Side-chain variation at the interface of a minibinder and a bacterial arginase

The starting design was a helical minibinder of 73 residues, seated against a largely loop-built surface of arginase from Gammaproteobacteria.

Target sequence: MPRTFDVIGAPFNQLGCYPTSENTVEGLRRLNEGSWMGLTEWMAVRNQRWGADIRDLGDVQPTQKVLDMIAQAQKELALKHYCDELKNKVIASYQNQRVPITLGGDHSIAVGTVQAALEYYQKQQGKRVAVIWVDAHADCNNSLASNLHGKPLALLMDQYSHNGWQVEPALALNPRDVYYVAVRDLMPNEHQLMQRYDMVNFDMAMIESLGIDWVLKQLLAKVEQEYDHVYLSFDYDALDGSVFRSCATPNVGGLSAREALHLVYGIAQHPKFIGADFVEYLPEKEGEEVSKELMIKLIDAVWGFRA

Starting design: GLAQDAKETAQSILEADEDPRRARDFDPDAVKQALAMLEEGIEKGERGEIDLSDDDLERARRGRDYAKAWLAR

This is the structural model for those sequences.
């Protein structure tokens, strides 16, 4: 049966190093003058002429209560409230047997999307979910001082012990179920945590020497043998900083456009794929047409249209 | 406890002193909270109310000073 997809906007960019109230998901939807690139038009063409079934469910906007919590420096609580709402929206897609594709926002929104998968499949059904984390960064920084957009895996794995953060054990992400791809910029405490739990990291040295197709085959073999489902969390800063700069922290030495397209397409076509998020888009000034084209093509690969 | 929290917090802040690019991702609200924790830990450690070695106290003082400077920028 062909899969059907729900697109969910999560334009929550308040917890990164360049916080903004700008709706960056609408920036992706809107048709750019001159480049003819806009996600809304692209999805309409796929539905009307290519037989896809893609619905845009709109955005989960932060409530005034969430914004007030941020203003009062209650950022962990604000994130929990925002992500609880996002989680419920993502779960509704699972309940309707549709594949949720969530467009961030900074990477902190993955707390909501991954917990949705863990709640619906792991807690309620006893299923095993692999999380593929494609990123220049490990996002497991468990220090107090840093911004929460760099912490979603520490939060999900219950490895962050500040400000009352807790994860129900049935929803805690096992570090051994996380599969990093392209990580190349680590804080020392992140390195220590990754070593403590023997976390899997397909870094850029492996990709250079063995090829992205080898990495994909290893990931899919693990998923086939050991998991019921696989979830993809894709940070655009995994892309090489000479190719993609529309993010907070462009990072040279990352994935090429061809490598990222191959990886995303291959994961999304696997029968156990259950959803993805794409995060950390921040508009650069003029000339972002290339970045937007690549973002749209990566999202389009999820529903089967390999560029 | 406070002694261990002060040691870990000082270490985390001082890693930014070794690479200033790491402080780019500091959250001012979290740094204020870390500073308050370090100030309490130093005060109680100097009075012998919690178990901090001389080396731990020196690291906590360096972390405090870094956090103060960072917030003042």
């Amino acid at each position: 049966m062909p899969r059907t997809f729900d697109v969910i906007g999560a334009p929550f960019n308040q917890l990164g190093c360049y916080p903004t109230s700008e709706n960056t998901v609408e920036g992706l939807r809107r048709l750019n003058e001159g480049s003819w690139m806009g996600l809304t038009e692209w999805m309409a063409v796929r539905n009307q002429r290519w037989g896809a079934d893609i619905r845009d469910l709109g955005d989960v906007q932060p409530t005034q209560k969430v914004l007030d919590m941020i203003a009062q420096a209650q950022k962990e609580l604000a994130l929990k409230h925002y992500c609880d709402e996002l989680k419920n929206k993502v779960i509704a897609s699972y309940q309707n047997q549709r594949v949720p594709i969530t467009l961030g926002g900074d990477h902190s929104i993955a707390v909501g999307t991954v917990q949705a998968a863990l709640e619906y499949y792991q807690k309620q059904q006893g299923k095993r979910v692999a999380v593929i984390w494609v990123d220049a960064h490990a996002d497991c920084n468990n220090s107090l001082a840093s911004n929460l957009h760099g912490k979603p895996l520490a939060l999900l794995m219950d490895q962050y012990s500040h400000n009352g953060w807790q994860v129900e054990p049935a929803l805690a992400l096992n570090p051994r179920d996380v599969y990093y791809v392209a990580v190349r910029d680590l804080m020392p405490n992140e390195h220590q945590l990754m070593q403590r739990y023997d976390m899997v990291n397909f870094d850029m040295a492996m990709i250079e020497s063995l090829g992205i197709d080898w990495v994909l085959k290893q990931l899919l073999a693990k998923v086939e043998q050991e998991y019921d489902h696989v979830y993809l969390s894709f940070d655009y800063d995994a892309l090489d900083g000479s190719v993609f700069r529309s993010c907070a922290t462009p990072n040279v030495g990352g994935l090429s456009a061809r490598e990222a397209l191959h990886l995303v397409y291959g994961i999304a076509q696997h029968p156990k794929f259950i959803g993805a998020d794409f995060v950390e888009y921040l508009p650069e000034k003029e000339g972002e047409e290339v970045s937007k084209e690549l973002m749209i093509k990566l999202i389009d690969a999820v529903w089967g249209f390999r560029a | 406890g406070l002694a261990q929290d002060a040691k870990e917090t000082a270490q985390s802040i001082l890693e930014a002193d070794e690479d200033p690019r790491r402080a780019r991702d500091f959250d001012p609200d979290a740094v204020k909270q870390a500073l308050a924790m370090l100030e309490e830990g130093i005060e109680k450690g100097e009075r012998g109310e919690i178990d901090l070695s001389d080396d731990d106290l020196e690291r906590a003082r360096r972390g405090r000073d870094y956090a103060k400077a960072w917030l003042a920028r």

The binder's D25, F26 and D27 lay along target residues A145 to N147, with both aspartates forming backbone hydrogen bonds. On one side, binder D27 and D29 formed salt bridges with target K75, and binder Q33 reached target L144 and N163. On the other, binder R22 paired with target D185. All structures, and all gains, losses and neutral effects described here, were computational estimates rather than measurements.

The predicted effect of D27T/Q33V was greatly reduced engagement relative to the starting design, which remained the working design. The variant could not be placed reliably. Threonine lacked the charge that had paired with target K75, and valine could not reproduce the hydrogen bond to target N163, so either loss may have mattered.

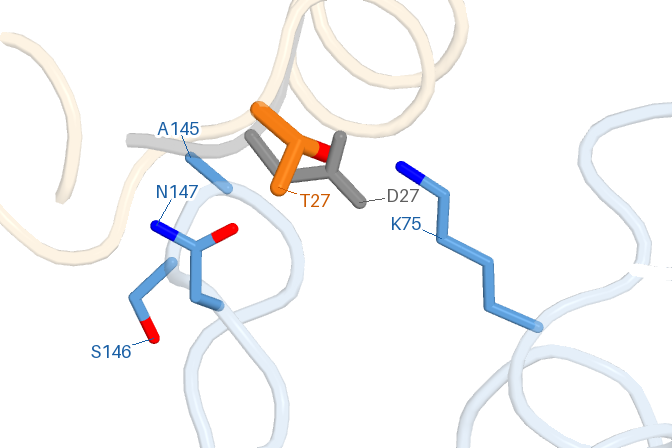
D27T laid onto the earlier pose, with the old side chain gray, the new one orange, and target K75, A145 and N147 blue. Each close-up shows one of several predicted models, with close polar atoms joined by dashes; the description keeps to bonds found in a majority of the models.

By the model's reckoning, D25S/F26T/M37V was a weaker binder than the working design, and it was set aside. Binder D25 had hydrogen-bonded to target N147 and H149, F26 had rested on target A145, and M37 had grazed target L144. The smaller replacements may have covered this loop less well, although no dependable pose emerged.

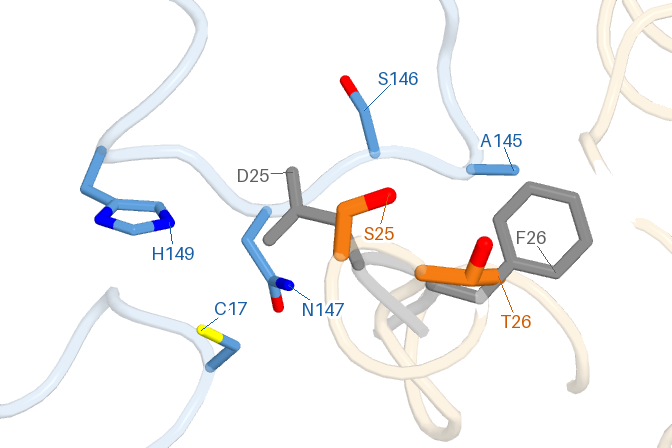
D25S and F26T beside target A145, N147 and H149.

For E15D/D25Q, predicted binding improved, and both mutations entered the working design. Binder D15 still lay against target P188. Q25 kept the backbone bonds to target N147 and the bond to H149 but gave up its other N147 contacts, while binder A34 gained contact with target L144. Position 25 evidently needed no negative charge, but the contacts did not clearly explain the gain.

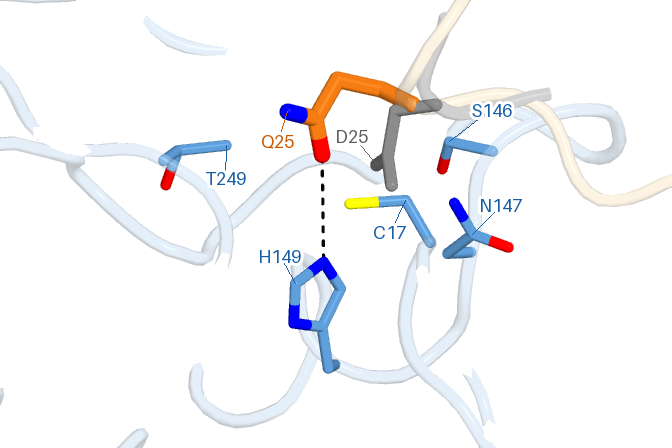
D25Q near target S146, N147 and H149.

With I13Q/R24F, computed affinity fell sharply, and the pair was dropped. Binder I13 had lightly touched target A145, and R24 had bonded to target N147 through its backbone, which phenylalanine could in principle also do. Losing nonpolar character at position 13 was one possible cause, but the variant had no reliable pose and neither mutation was tested alone.

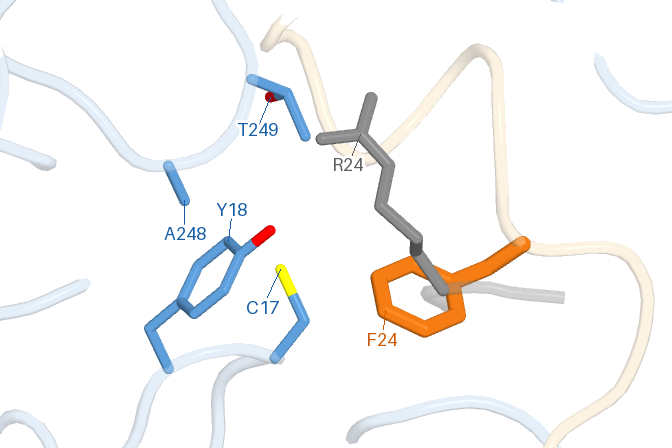
R24F laid onto the earlier pose, near target C17, Y18 and T249.

The R24Y variant was predicted to bind about as strongly as the working design, and arginine was retained. Tyrosine exchanged the backbone bond to target N147 for packing against target C17 and T249, while binder D5 came against target H162. An aromatic ring thus appeared tolerable here, perhaps because the new contacts offset the lost one.

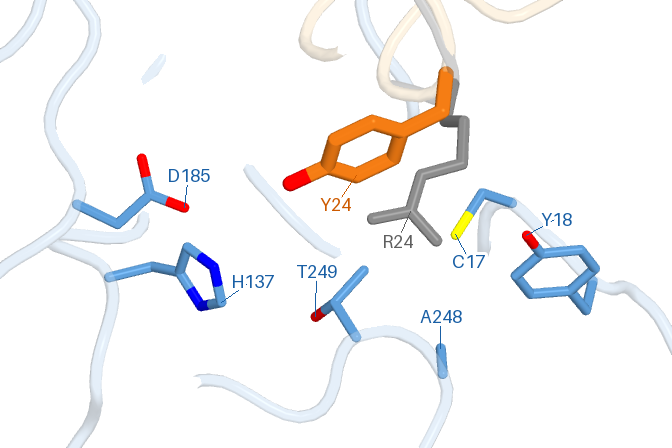
R24Y among target C17, D185 and T249.

R22M/Q25K/D27P was flagged for a large predicted loss of affinity and was not kept. No trustworthy pose was obtained. Methionine could not replace the hydrogen bond from binder R22 to the target L186 backbone, and lysine put a positive charge where Q25 had bonded to target H149. Proline removed both the carboxylate facing target K75 and a backbone amide hydrogen, plausibly disrupting the pairing with target A145.

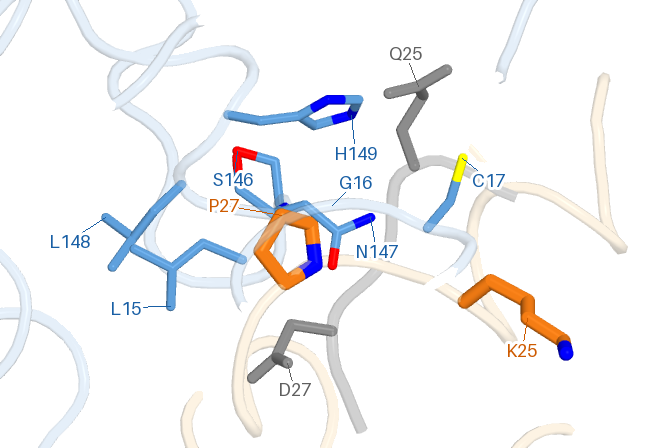
Q25K and D27P laid onto the earlier pose, beside target S146, N147 and H149.

R22K/A30I/Q33A greatly reduced modelled engagement, leaving the working design unchanged. Lysine kept the charge of arginine but perhaps not its bond to target L186, isoleucine added branched bulk against target A145, and alanine removed the amide that had reached target N163. Without a credible pose, these remained possibilities.

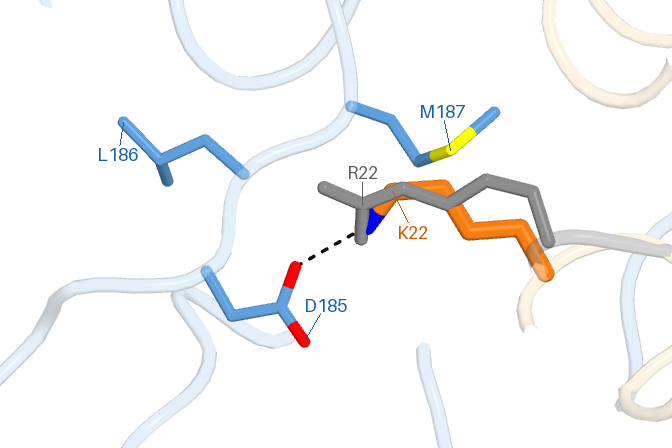
R22K beside target D185, L186 and M187.

The model judged I13F a far stronger binder, and the mutation was carried forward. Where isoleucine had only brushed target A145, phenylalanine packed against it, and binder Q25 gained a hydrogen bond to target N141. The improvement belonged to this single mutation, probably because the larger ring filled space over the small, nonpolar alanine.

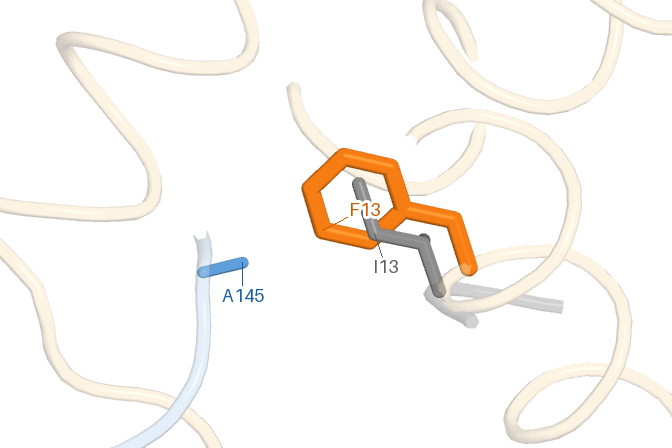
I13F next to target A145.

For R22Y/A30N/M37L, computed binding improved, and all three mutations joined the working design. Binder Y22 lay against target M187 and P188, as arginine had by this stage. N30 kept the contact with target A145 and added a hydrogen bond to the target S146 backbone, while L37 settled onto target L144, which methionine had scarcely reached. Binder R24, Q33 and A34 also gained contacts with target M187, A73 and A145, respectively. The fit appeared closer overall, though no one mutation could be credited.

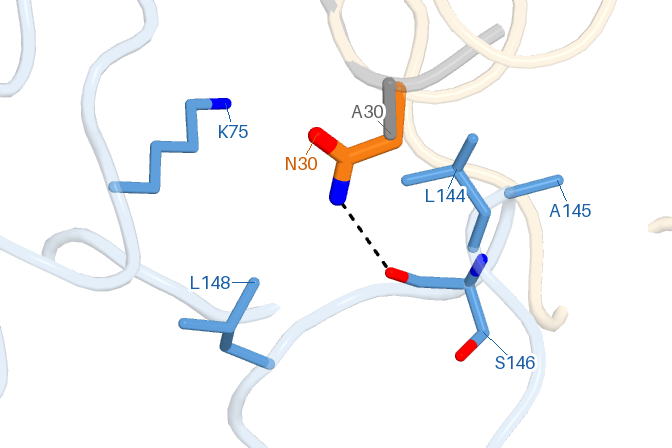
A30N beside target L144, A145 and S146.

With R24N/N30V, predicted affinity fell steeply, and neither mutation was retained. In the working design, R24 now formed a salt bridge with target D185 and leaned on target M187. Asparagine lacked that charge and reach, while valine had no side-chain group to bond with the target S146 backbone. Either change might explain why no convincing pose was found.

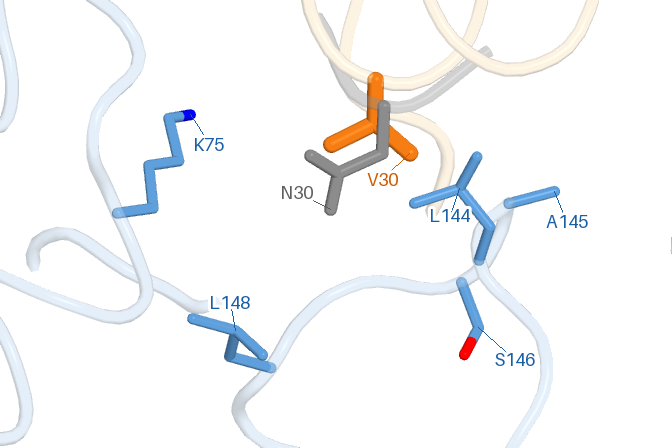
N30V beside target L144, A145 and S146.

The F13V/Q25S/D27L variant was expected to bind far less strongly and was discarded. Its placement was uncertain, but valine removed the ring covering target A145, serine was probably too short to reach target N141 as glutamine had, and leucine could form no salt bridge with target K75.

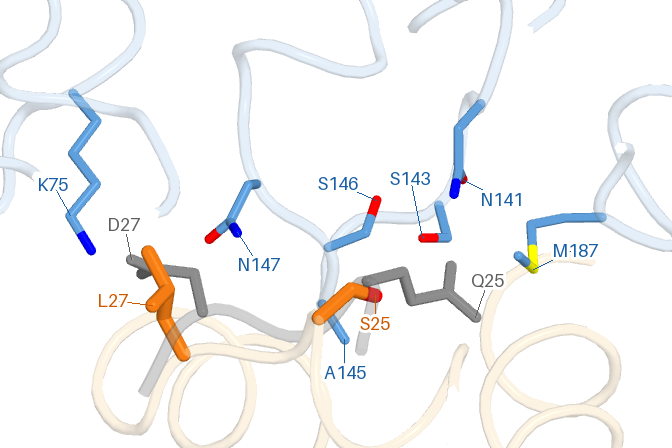
Q25S and D27L near target K75, N141 and N147.

D5E registered as roughly neutral for predicted affinity, so the working design kept aspartate. Glutamate preserved the packing against target H162 and added a hydrogen bond to it, while binder E8 and Q25 gained bonds to target S161 and S143, respectively. These additions brought no evident benefit, possibly because they merely replaced bonds to water.

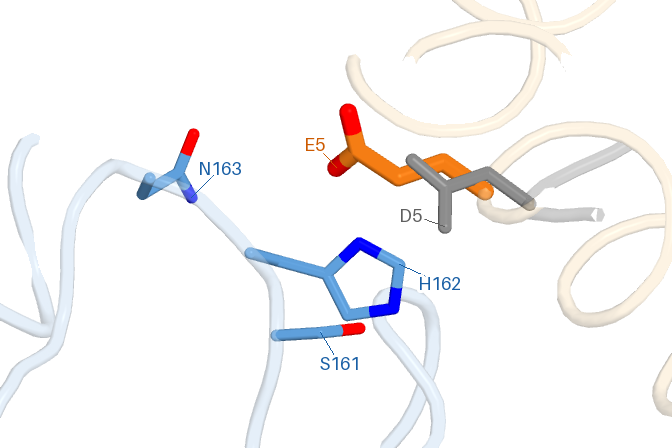
D5E beside target S161, H162 and N163.

The modelled effect of F26H/A34Y was much weaker engagement, and the variant was set aside. Binder H26 still contacted target A145, whereas Y34 kept target L144, lost A145 and bonded to N163. Elsewhere, binder D5, F13 and D15 lost their packing against target H162, A145 and P188. The bulky tyrosine may have displaced the binder's first helix, although the more polar ring at position 26 could also have contributed.

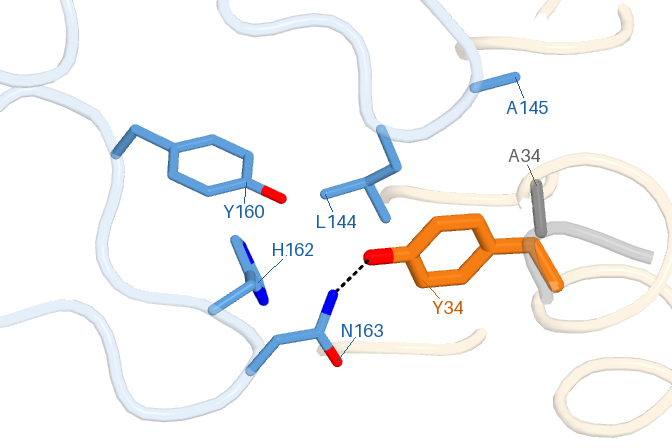
A34Y among target L144, A145 and N163.

By the model's estimate, D5L/D29E/N30Y was a far weaker binder, and it was not adopted. Binder L5 still touched target H162, and E29 kept the salt bridge to target K75 but lost its packing there and on A73. Y30 spread across target K75, E76, L144, A145, N147 and L148, hydrogen-bonding to E76 instead of the S146 backbone. Binder S12 gained a bond to target S143, but Q25 lost contact with target S146 and Q33 its bond to target A73. The broad tyrosine contacts may therefore have come at the expense of the surrounding fit.

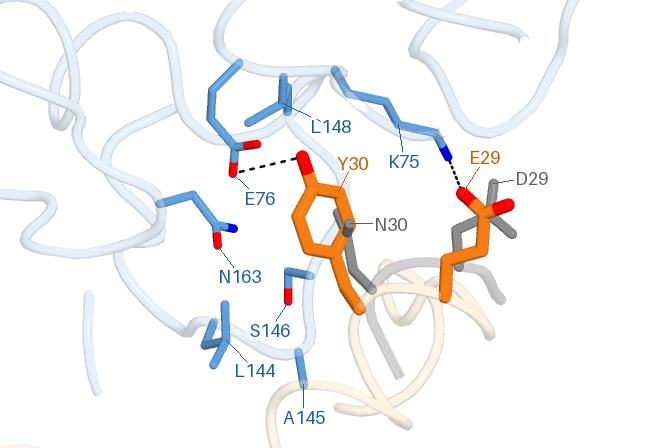
N30Y and D29E near target K75, E76 and S146.

For F26I/D27T/Q33T, predicted binding deteriorated severely, and the working design stood. No reliable pose resulted. The mutations removed the ring on target A145, the charge facing target K75 and the long amide that bonded to target A73 and N163, roles that short, branched side chains were unlikely to fill.

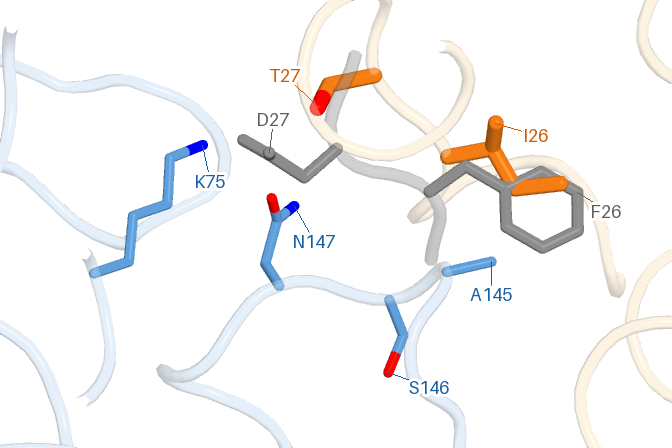
D27T and F26I beside target K75, A145 and N147.

The best design overall carried I13F/E15D/R22Y/D25Q/A30N/M37L. It was predicted to bind far better than the starting design, with a confidently modelled interface.

Final design: GLAQDAKETAQSFLDADEDPRYARQFDPDNVKQALALLEEGIEKGERGEIDLSDDDLERARRGRDYAKAWLAR

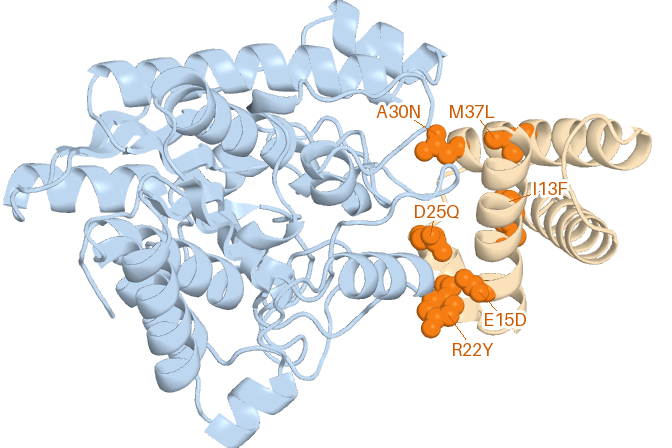
The final complex, with the target pale blue, the binder pale orange and the side chains that differ from the start as orange spheres.

Taken together, the predictions favored nonpolar cover for target L144 and A145, supplied by binder F13, F26, A34 and L37, with the ring at position 13 the only gain isolated by a single mutation. Along the same target loop they favored backbone pairing from binder positions 25 and 27, and amide side chains at 25 and 30 reaching target N141 and S146. Around this center, the preferred design placed acids at 27 and 29 against target K75, glutamine at 33 toward target A73 and N163, tyrosine at 22 over target M187 and P188, and arginine at 24 beside target D185. Binder position 5 accepted either acid, and position 24 accepted tyrosine before its salt bridge had formed.

The predictions disfavored every variant that replaced binder F26, D27 or Q33, as well as those with isoleucine, valine or tyrosine at position 30 or tyrosine at 34. Those mutations always came with others, so their individual costs were inferred, but the pattern argued against giving up the polar anchors or crowding bulk against the target loop.